# Side-chain swaps in a minibinder against a host attachment protein

The target was a host attachment protein from the Telluria group, possibly a single domain of it. Its site was a surface of helices and loops mixing nonpolar and charged side chains, faced mainly by helices 2 and 3 of a 74-residue minibinder.

Target sequence: MDTVWIVSANAGRARFFSQARHAAPFEEINDMVNSAERLRPSETERDQIGQLAASKSGHNTGAPVQPSGYDPAKMPDQIAAELFAKDVAAFLLRAWQEGRFDQLRLTASPQFLGLLRKMLDPRVAALMREELSKDYTQLNAKQLREQLGDAPPLS

Starting binder: SDELDREIERVWRRGDRYLDRLERIGNPRYREEAEYLRRLWDYIREHSPEEQREFYEFIKEMARYVEELLRRAQ

Modelled complex:
Amino acid sequence: MDTVWIVSANAGRARFFSQARHAAPFEEINDMVNSAERLRPSETERDQIGQLAASKSGHNTGAPVQPSGYDPAKMPDQIAAELFAKDVAAFLLRAWQEGRFDQLRLTASPQFLGLLRKMLDPRVAALMREELSKDYTQLNAKQLREQLGDAPPLS
Amino acid sequence: SDELDREIERVWRRGDRYLDRLERIGNPRYREEAEYLRRLWDYIREHSPEEQREFYEFIKEMARYVEELLRRAQ
Repeated sequence: MDTVWIVSANAGRARFFSQARHAAPFEEINDMVNSAERLRPSETERDQIGQLAASKSGHNTGAPVQPSGYDPAKMPDQIAAELFAKDVAAFLLRAWQEGRFDQLRLTASPQFLGLLRKMLDPRVAALMREELSKDYTQLNAKQLREQLGDAPPLS
Repeated sequence: SDELDREIERVWRRGDRYLDRLERIGNPRYREEAEYLRRLWDYIREHSPEEQREFYEFIKEMARYVEELLRRAQ
């Protein structure tokens, strides 16, 4: 029997569902939360952080930039998301090695999908039947099954 | 390797010093950022030694970011 796992994720949360056979219901089997994800500050505070990153990358801030070899392209939020993607990829690899799934369907927020794709072991990535750049982490198993329907054909 | 593990330990010690100082300064402009950085630092540190070796570049970048923020907060 080919067990299908469905991942629904973003940078703060990854939910995992199992489908025992084609057309079966989804059952939630695990839920990972990124404990390092920032509680969203006010819009002003987020803009200040974004302005800092943009200023270093494209505009003169008036402040001297020390020649230290430091690359200011990564924000702490990016580091947290990358580490979480590594954690999710590691969980999937372990589960695959234990024989827990044979096929993978992945839905994730666009930015997190890119991170996760980079972190997946090639053997796990080869089992991908579906990849959607949509954040469905608010949907429970029934809602997600209704949203995703049958897996699209491989082509 | 033993050398990579020693380097990771040095980076942990360096980042700890910077983060402790950032928190002690208590600059109101950076207060929420400092609290966030502490949570992220602790999250990275909770990973196994093997995972920390895999995350070495991220640990280094995090320590450098904390150092830069400390300079701005002083």

All structures and binding outcomes here were computed, not measured. Each step was compared with the working design, the best one so far.

## Step 1: Y36W

With Y36W, the design was expected to be a stronger binder, and it became the working design. Tyrosine on helix 2 had lain against target Arg38 and Pro76, hydrogen-bonding to the latter's backbone. Tryptophan touched both, added target Asp77 and bonded to the target's Ala36 backbone instead. Its broader ring probably covered this patch better.

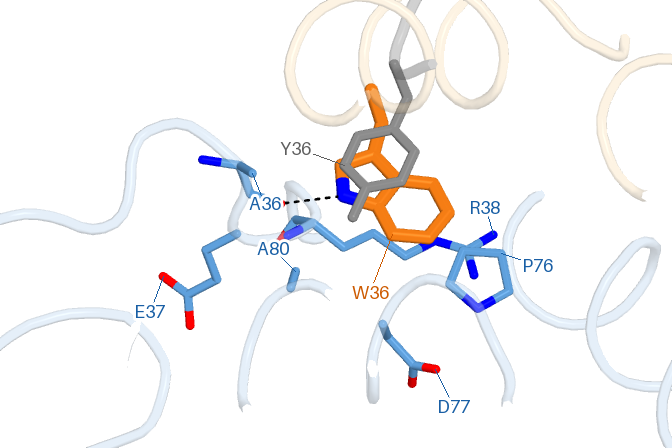
Y36W near target Ala36, Arg38, Pro76 and Asp77, with the old side chain gray, the new one orange and target residues blue. Throughout, dashed lines are the polar contacts of just the one model drawn; the description keeps to bonds found in a majority of the models.

## Step 2: W36A/W41L

W36A/W41L scored level with the working design and was not kept. Alanine only grazed target Pro76, and neither residue at binder position 41 made steady contact. The pose shifted and binder Leu40 reached target Ile79, but the contacts did not explain why losing the ring was tolerated.

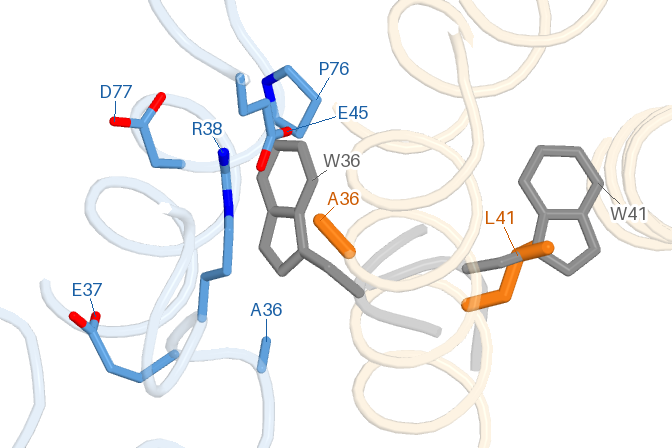
W36A/W41L with target Ala36, Arg38, Pro76 and Asp77.

## Step 3: Y43N/I44V/F58L/R71Y

Y43N/I44V/F58L/R71Y scored below the working design and was dropped. No reliable pose emerged. Binder Tyr43 had hydrogen-bonded to target Asp87, while binder Ile44 and Phe58 had met target Leu83 and Ile79, respectively. Shrinking all three may have removed too much surface.

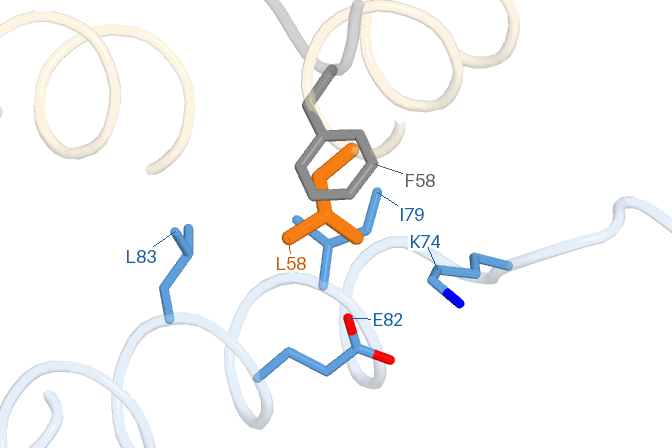
F58L beside target Lys74, Ile79, Glu82 and Leu83.

## Step 4: E33R/E51K

E33R/E51K was expected to be a far weaker binder and was discarded. The complex could not be placed with confidence. Binder Glu33 had formed a salt bridge with target Arg38, so arginine plausibly brought repulsion, outweighing any relief from removing binder Glu51 near target Asp87.

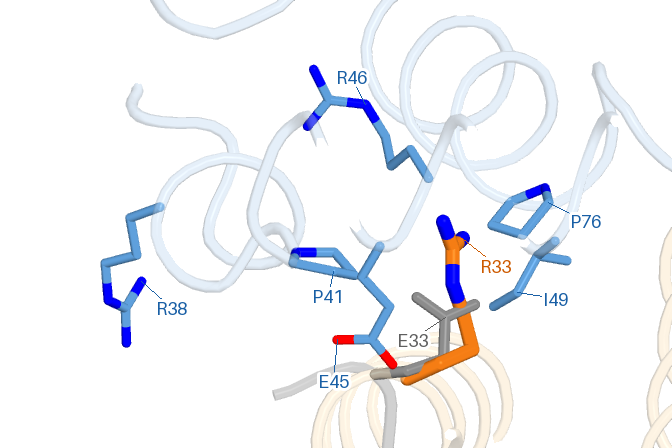
E33R near target Arg38, Glu45 and Arg46.

## Step 5: E51D/F58A

E51D/F58A, both on helix 3, scored above the working design and replaced it. The shorter aspartate no longer sat near the like charge of target Asp87. Alanine gave up phenylalanine's packing on target Lys74 and Glu82 and only brushed Ile79, which binder Ile44 now reached. Less repulsion, less crowding or both may have helped.

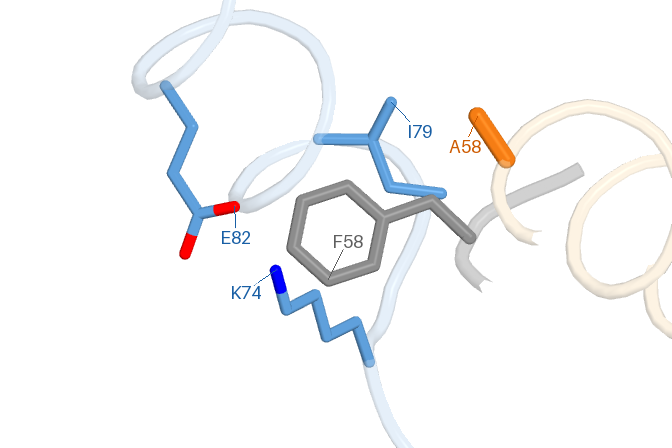
F58A with target Lys74, Ile79 and Glu82.

## Step 6: E33K/L69V

E33K/L69V scored far below the working design and was set aside. Lysine lost the salt bridge to target Arg38, and valine lost leucine's contact with target Ile49. The pose moved, taking binder Trp36 off target Arg38. Either swap could have been responsible.

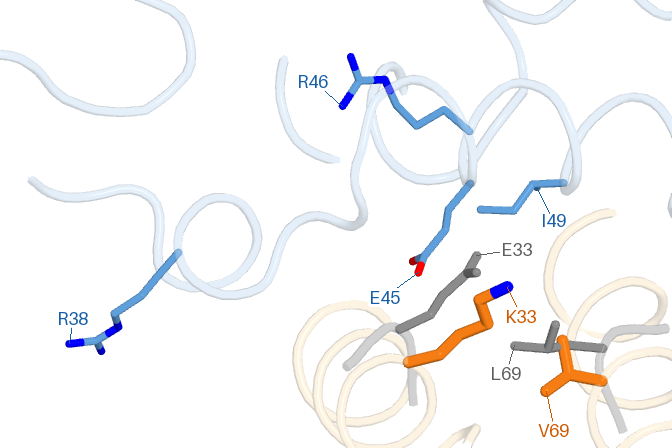
E33K/L69V with target Arg38, Glu45, Arg46 and Ile49.

## Step 7: L40M

L40M alone gave a far weaker expected binder and was rejected. Leucine on helix 2 had nestled against target Ala36, Pro76 and Ala80, whereas methionine yielded no dependable pose. This nonpolar patch seemed to prefer a compact, branched side chain to a long, flexible one.

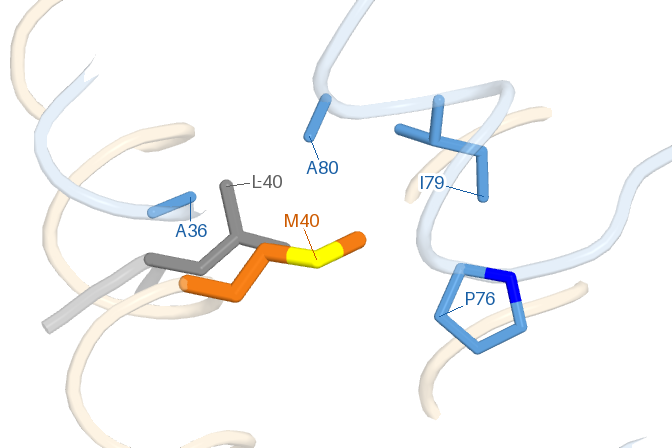
L40M among target Ala36, Pro76, Ile79 and Ala80.

## Step 8: L40Y/H47E

L40Y/H47E scored far below the working design and was abandoned. Its pose was uncertain. Tyrosine may have been too bulky for leucine's patch. In the binder's loop, glutamate put a negative charge where histidine had hydrogen-bonded to target Asp87.

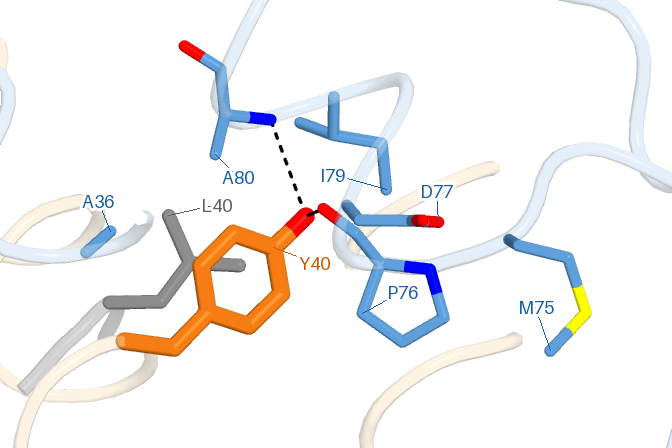
L40Y near target Ala36, Pro76 and Ala80.

## Step 9: R39T

R39T was expected to be a weaker binder and was not adopted. Arginine had only skimmed target Ser35 through Leu39, and threonine settled against that Leu39. However, binder Glu33 and Trp36 lost their salt bridge and packing with target Arg38, suggesting an indirect cost.

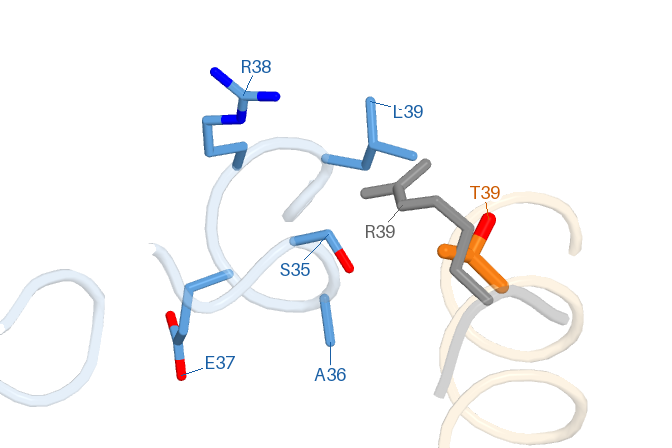
R39T alongside target Ser35 through Leu39.

## Step 10: A34V/Y65M/L70E/R72K

A34V/Y65M/L70E/R72K scored far below the working design and was dropped. No convincing pose was found. Binder Ala34 and Leu70 had made no steady contacts, and binder Arg72 had touched target Ile49. Binder Tyr65 had spanned target Ile49, Tyr70, Met75 and Pro76, making its loss a plausible but unisolated cause.

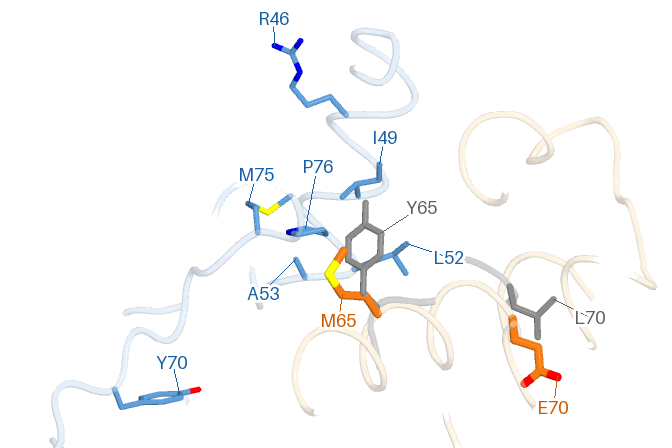
Y65M/L70E with target Ile49, Tyr70, Met75 and Pro76.

## Step 11: L69Y

L69Y made for a weaker expected binder, so leucine stayed. It had rested on target Ile49 from helix 3, but tyrosine found no steady partner. The pose shifted, gaining a salt bridge to target Lys86 and losing the one to Arg38. The larger ring apparently fitted poorly.

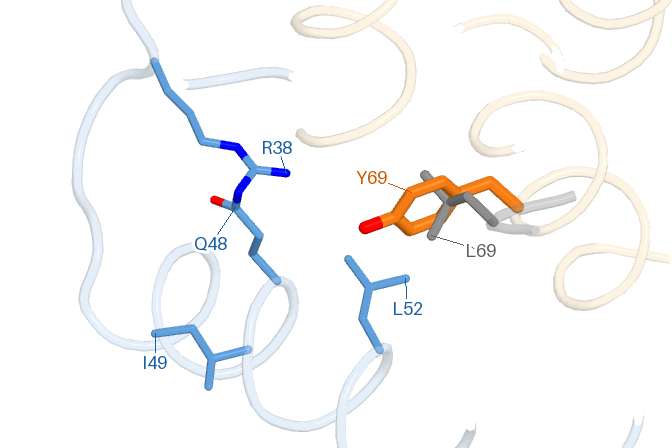
L69Y near target Gln48, Ile49 and Leu52.

## Step 12: E33K/R39A/E68D/L69F

E33K/R39A/E68D/L69F scored below the working design and was discarded. Lysine traded the bridge to target Arg38 for packing on Ile49, and alanine met target Ala36 and Leu39. Aspartate lost target Tyr70, while phenylalanine hardly reached target Ile49. In the altered pose, the new contacts apparently did not cover the losses.

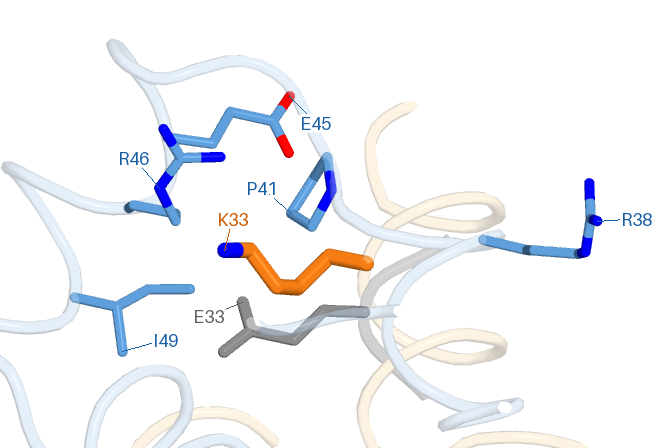
E33K near target Arg38, Glu45, Arg46 and Ile49.

## Step 13: E54R/Y65L

E54R/Y65L was expected to be a far weaker binder and was rejected. Arginine forfeited glutamate's salt bridge to target Lys86. Leucine kept target Pro76 and gained Leu52, but lost Ile49, Tyr70 and Met75 as the binder shifted. Both charge reversal and reduced packing could have contributed.

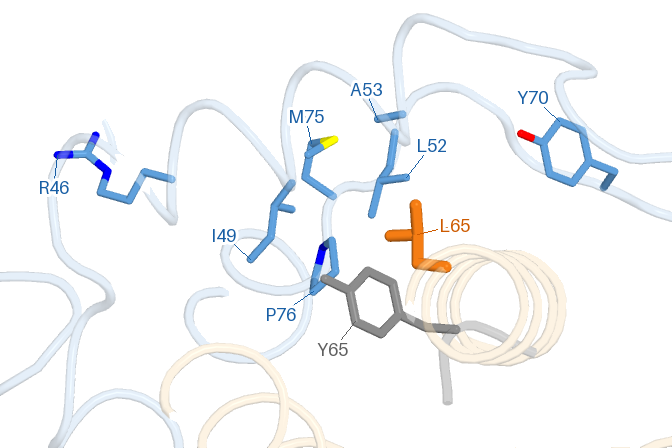
Y65L among target Ile49, Leu52, Tyr70, Met75 and Pro76.

## Step 14: I44A

I44A scored far above the working design and took its place. Isoleucine on helix 2 had pressed on target Ile79 and Leu83, whereas alanine scarcely touched Leu83. Neighboring binder Tyr43 now packed against target Phe84 and hydrogen-bonded to the backbones of Leu83 and Phe84. Removing bulk probably let it seat better.

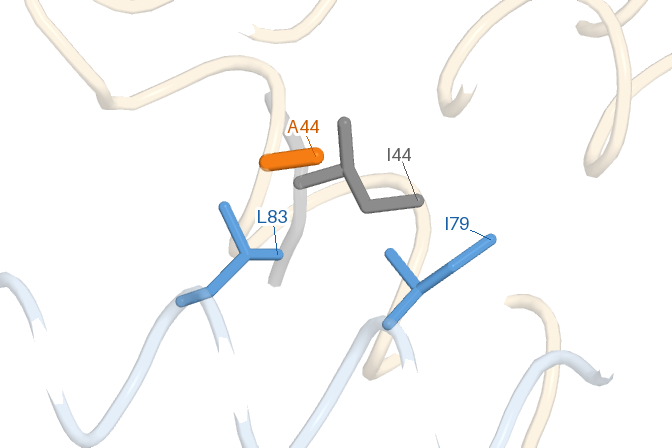
I44A facing target Ile79 and Leu83.

## Step 15: W36S

With W36S, a far weaker binder was expected, and tryptophan was retained. Serine only grazed target Leu39, giving up the ring's packing and backbone hydrogen bond. The pose slid, and binder Tyr43 left target Phe84. The ring seemed important in this design, although alanine had been tolerated alongside W41L earlier.

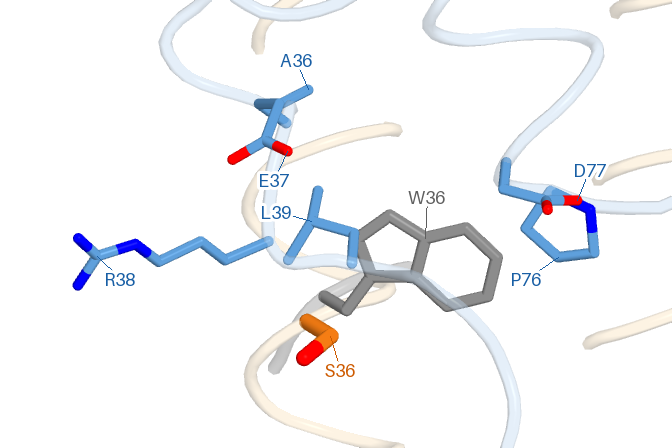
W36S with target Ala36, Arg38, Leu39, Pro76 and Asp77.

## Step 16: E33D/L37Y/R39V/R72F

E33D/L37Y/R39V/R72F scored far below the working design and was set aside. Aspartate lost target Arg38 yet stayed near the like-charged Glu45, and tyrosine barely kept leucine's contact with target Pro76. Valine and phenylalanine added packing but gave up hydrogen bonds to target Ser35 and Gln48, respectively. The pose changed, and no single cause stood out.

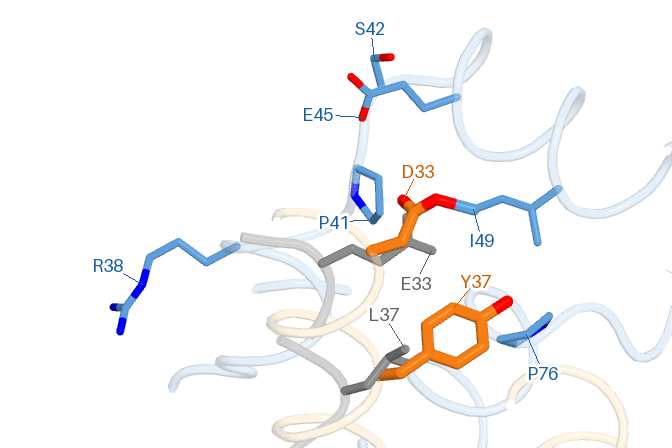
E33D/L37Y near target Arg38, Glu45, Ile49 and Pro76.

## Step 17: W36Y/L40I/H47K/R72K

W36Y/L40I/H47K/R72K was expected to be a stronger binder and became the working design. Tyrosine lay along target Leu39, Arg40 and Pro41 and hydrogen-bonded to Asp77. Isoleucine kept target Pro76 and Ala80. Binder Lys47 replaced histidine's hydrogen bond to target Asp87 with a salt bridge and bonded to the Leu83 backbone, while binder Lys72 lost target Gln48. The new charge pair may have helped, but no swap was tested alone.

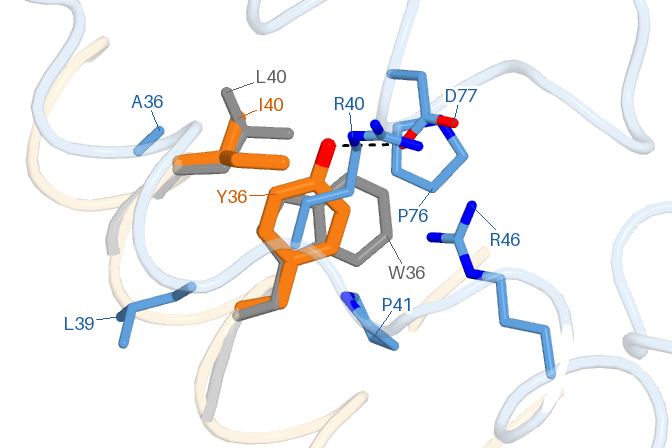
W36Y/L40I, with the old binder laid onto the new pose, near target Leu39, Arg40, Pro41, Pro76 and Asp77.

## Step 18: R29K

R29K scored about even with the working design and was not kept. Arginine, in a binder loop, had touched target Ile49 and hydrogen-bonded to its backbone. Lysine made no steady contact, but binder Glu33 regained its bridge to target Arg38, perhaps offsetting the loss.

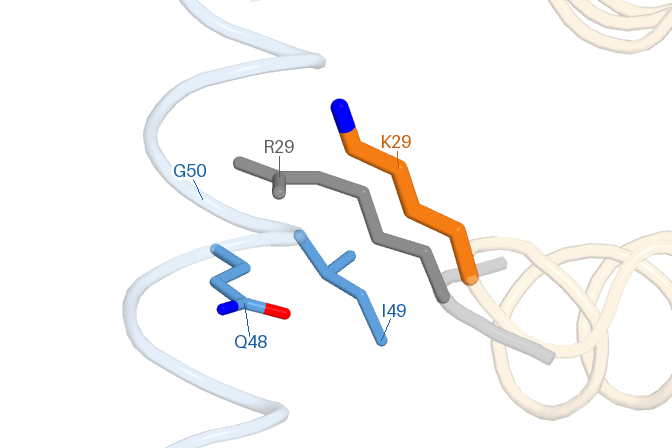
R29K beside target Gln48, Ile49 and Gly50.

## The resulting design

The best design came from step 17. It scored far above the start, with a confidently predicted interface, and carried L40I/I44A/H47K/E51D/F58A/R72K, with position 36 back to tyrosine.

Final binder: SDELDREIERVWRRGDRYLDRLERIGNPRYREEAEYLRRIWDYAREKSPEDQREFYEAIKEMARYVEELLRKAQ

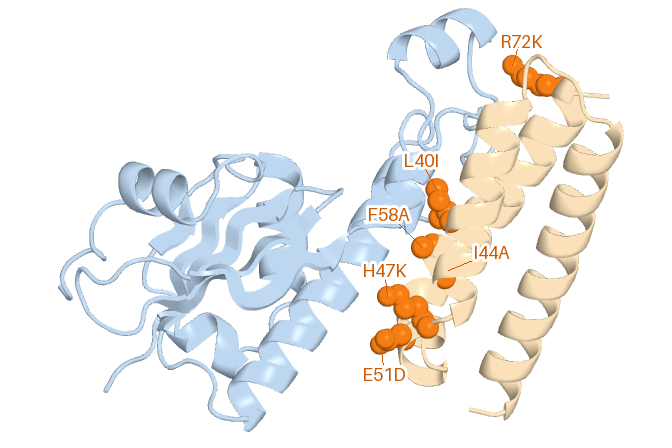
The whole final complex, with the target pale blue, the binder pale orange and side chains differing from the start as orange spheres.

## What this target wants

The predictions favored a close-fitting nonpolar center over target Pro76, Ile79, Ala80 and Leu83. On the binder, that meant leucine at 37, branched leucine or isoleucine at 40, and alanine at 44 beside Tyr43. Alanine at 58 also suited, though it was tested only with E51D. The best designs had an aromatic ring at 36 and tyrosine at 65, both near target Pro76 or Asp77.

Around that center, the predictions favored complementary charges: binder Glu33 near target Arg38 or Arg46, binder Lys47 against target Asp87, and binder Asp51 and Glu54 against target Lys86.

The single swaps to avoid were methionine at 40, serine at 36, threonine at 39 and tyrosine at 69. Positive charge at 33 or 54, glutamate at 47 and removal of Tyr43 or Tyr65 also accompanied weaker predicted binding, but only in combination with other swaps.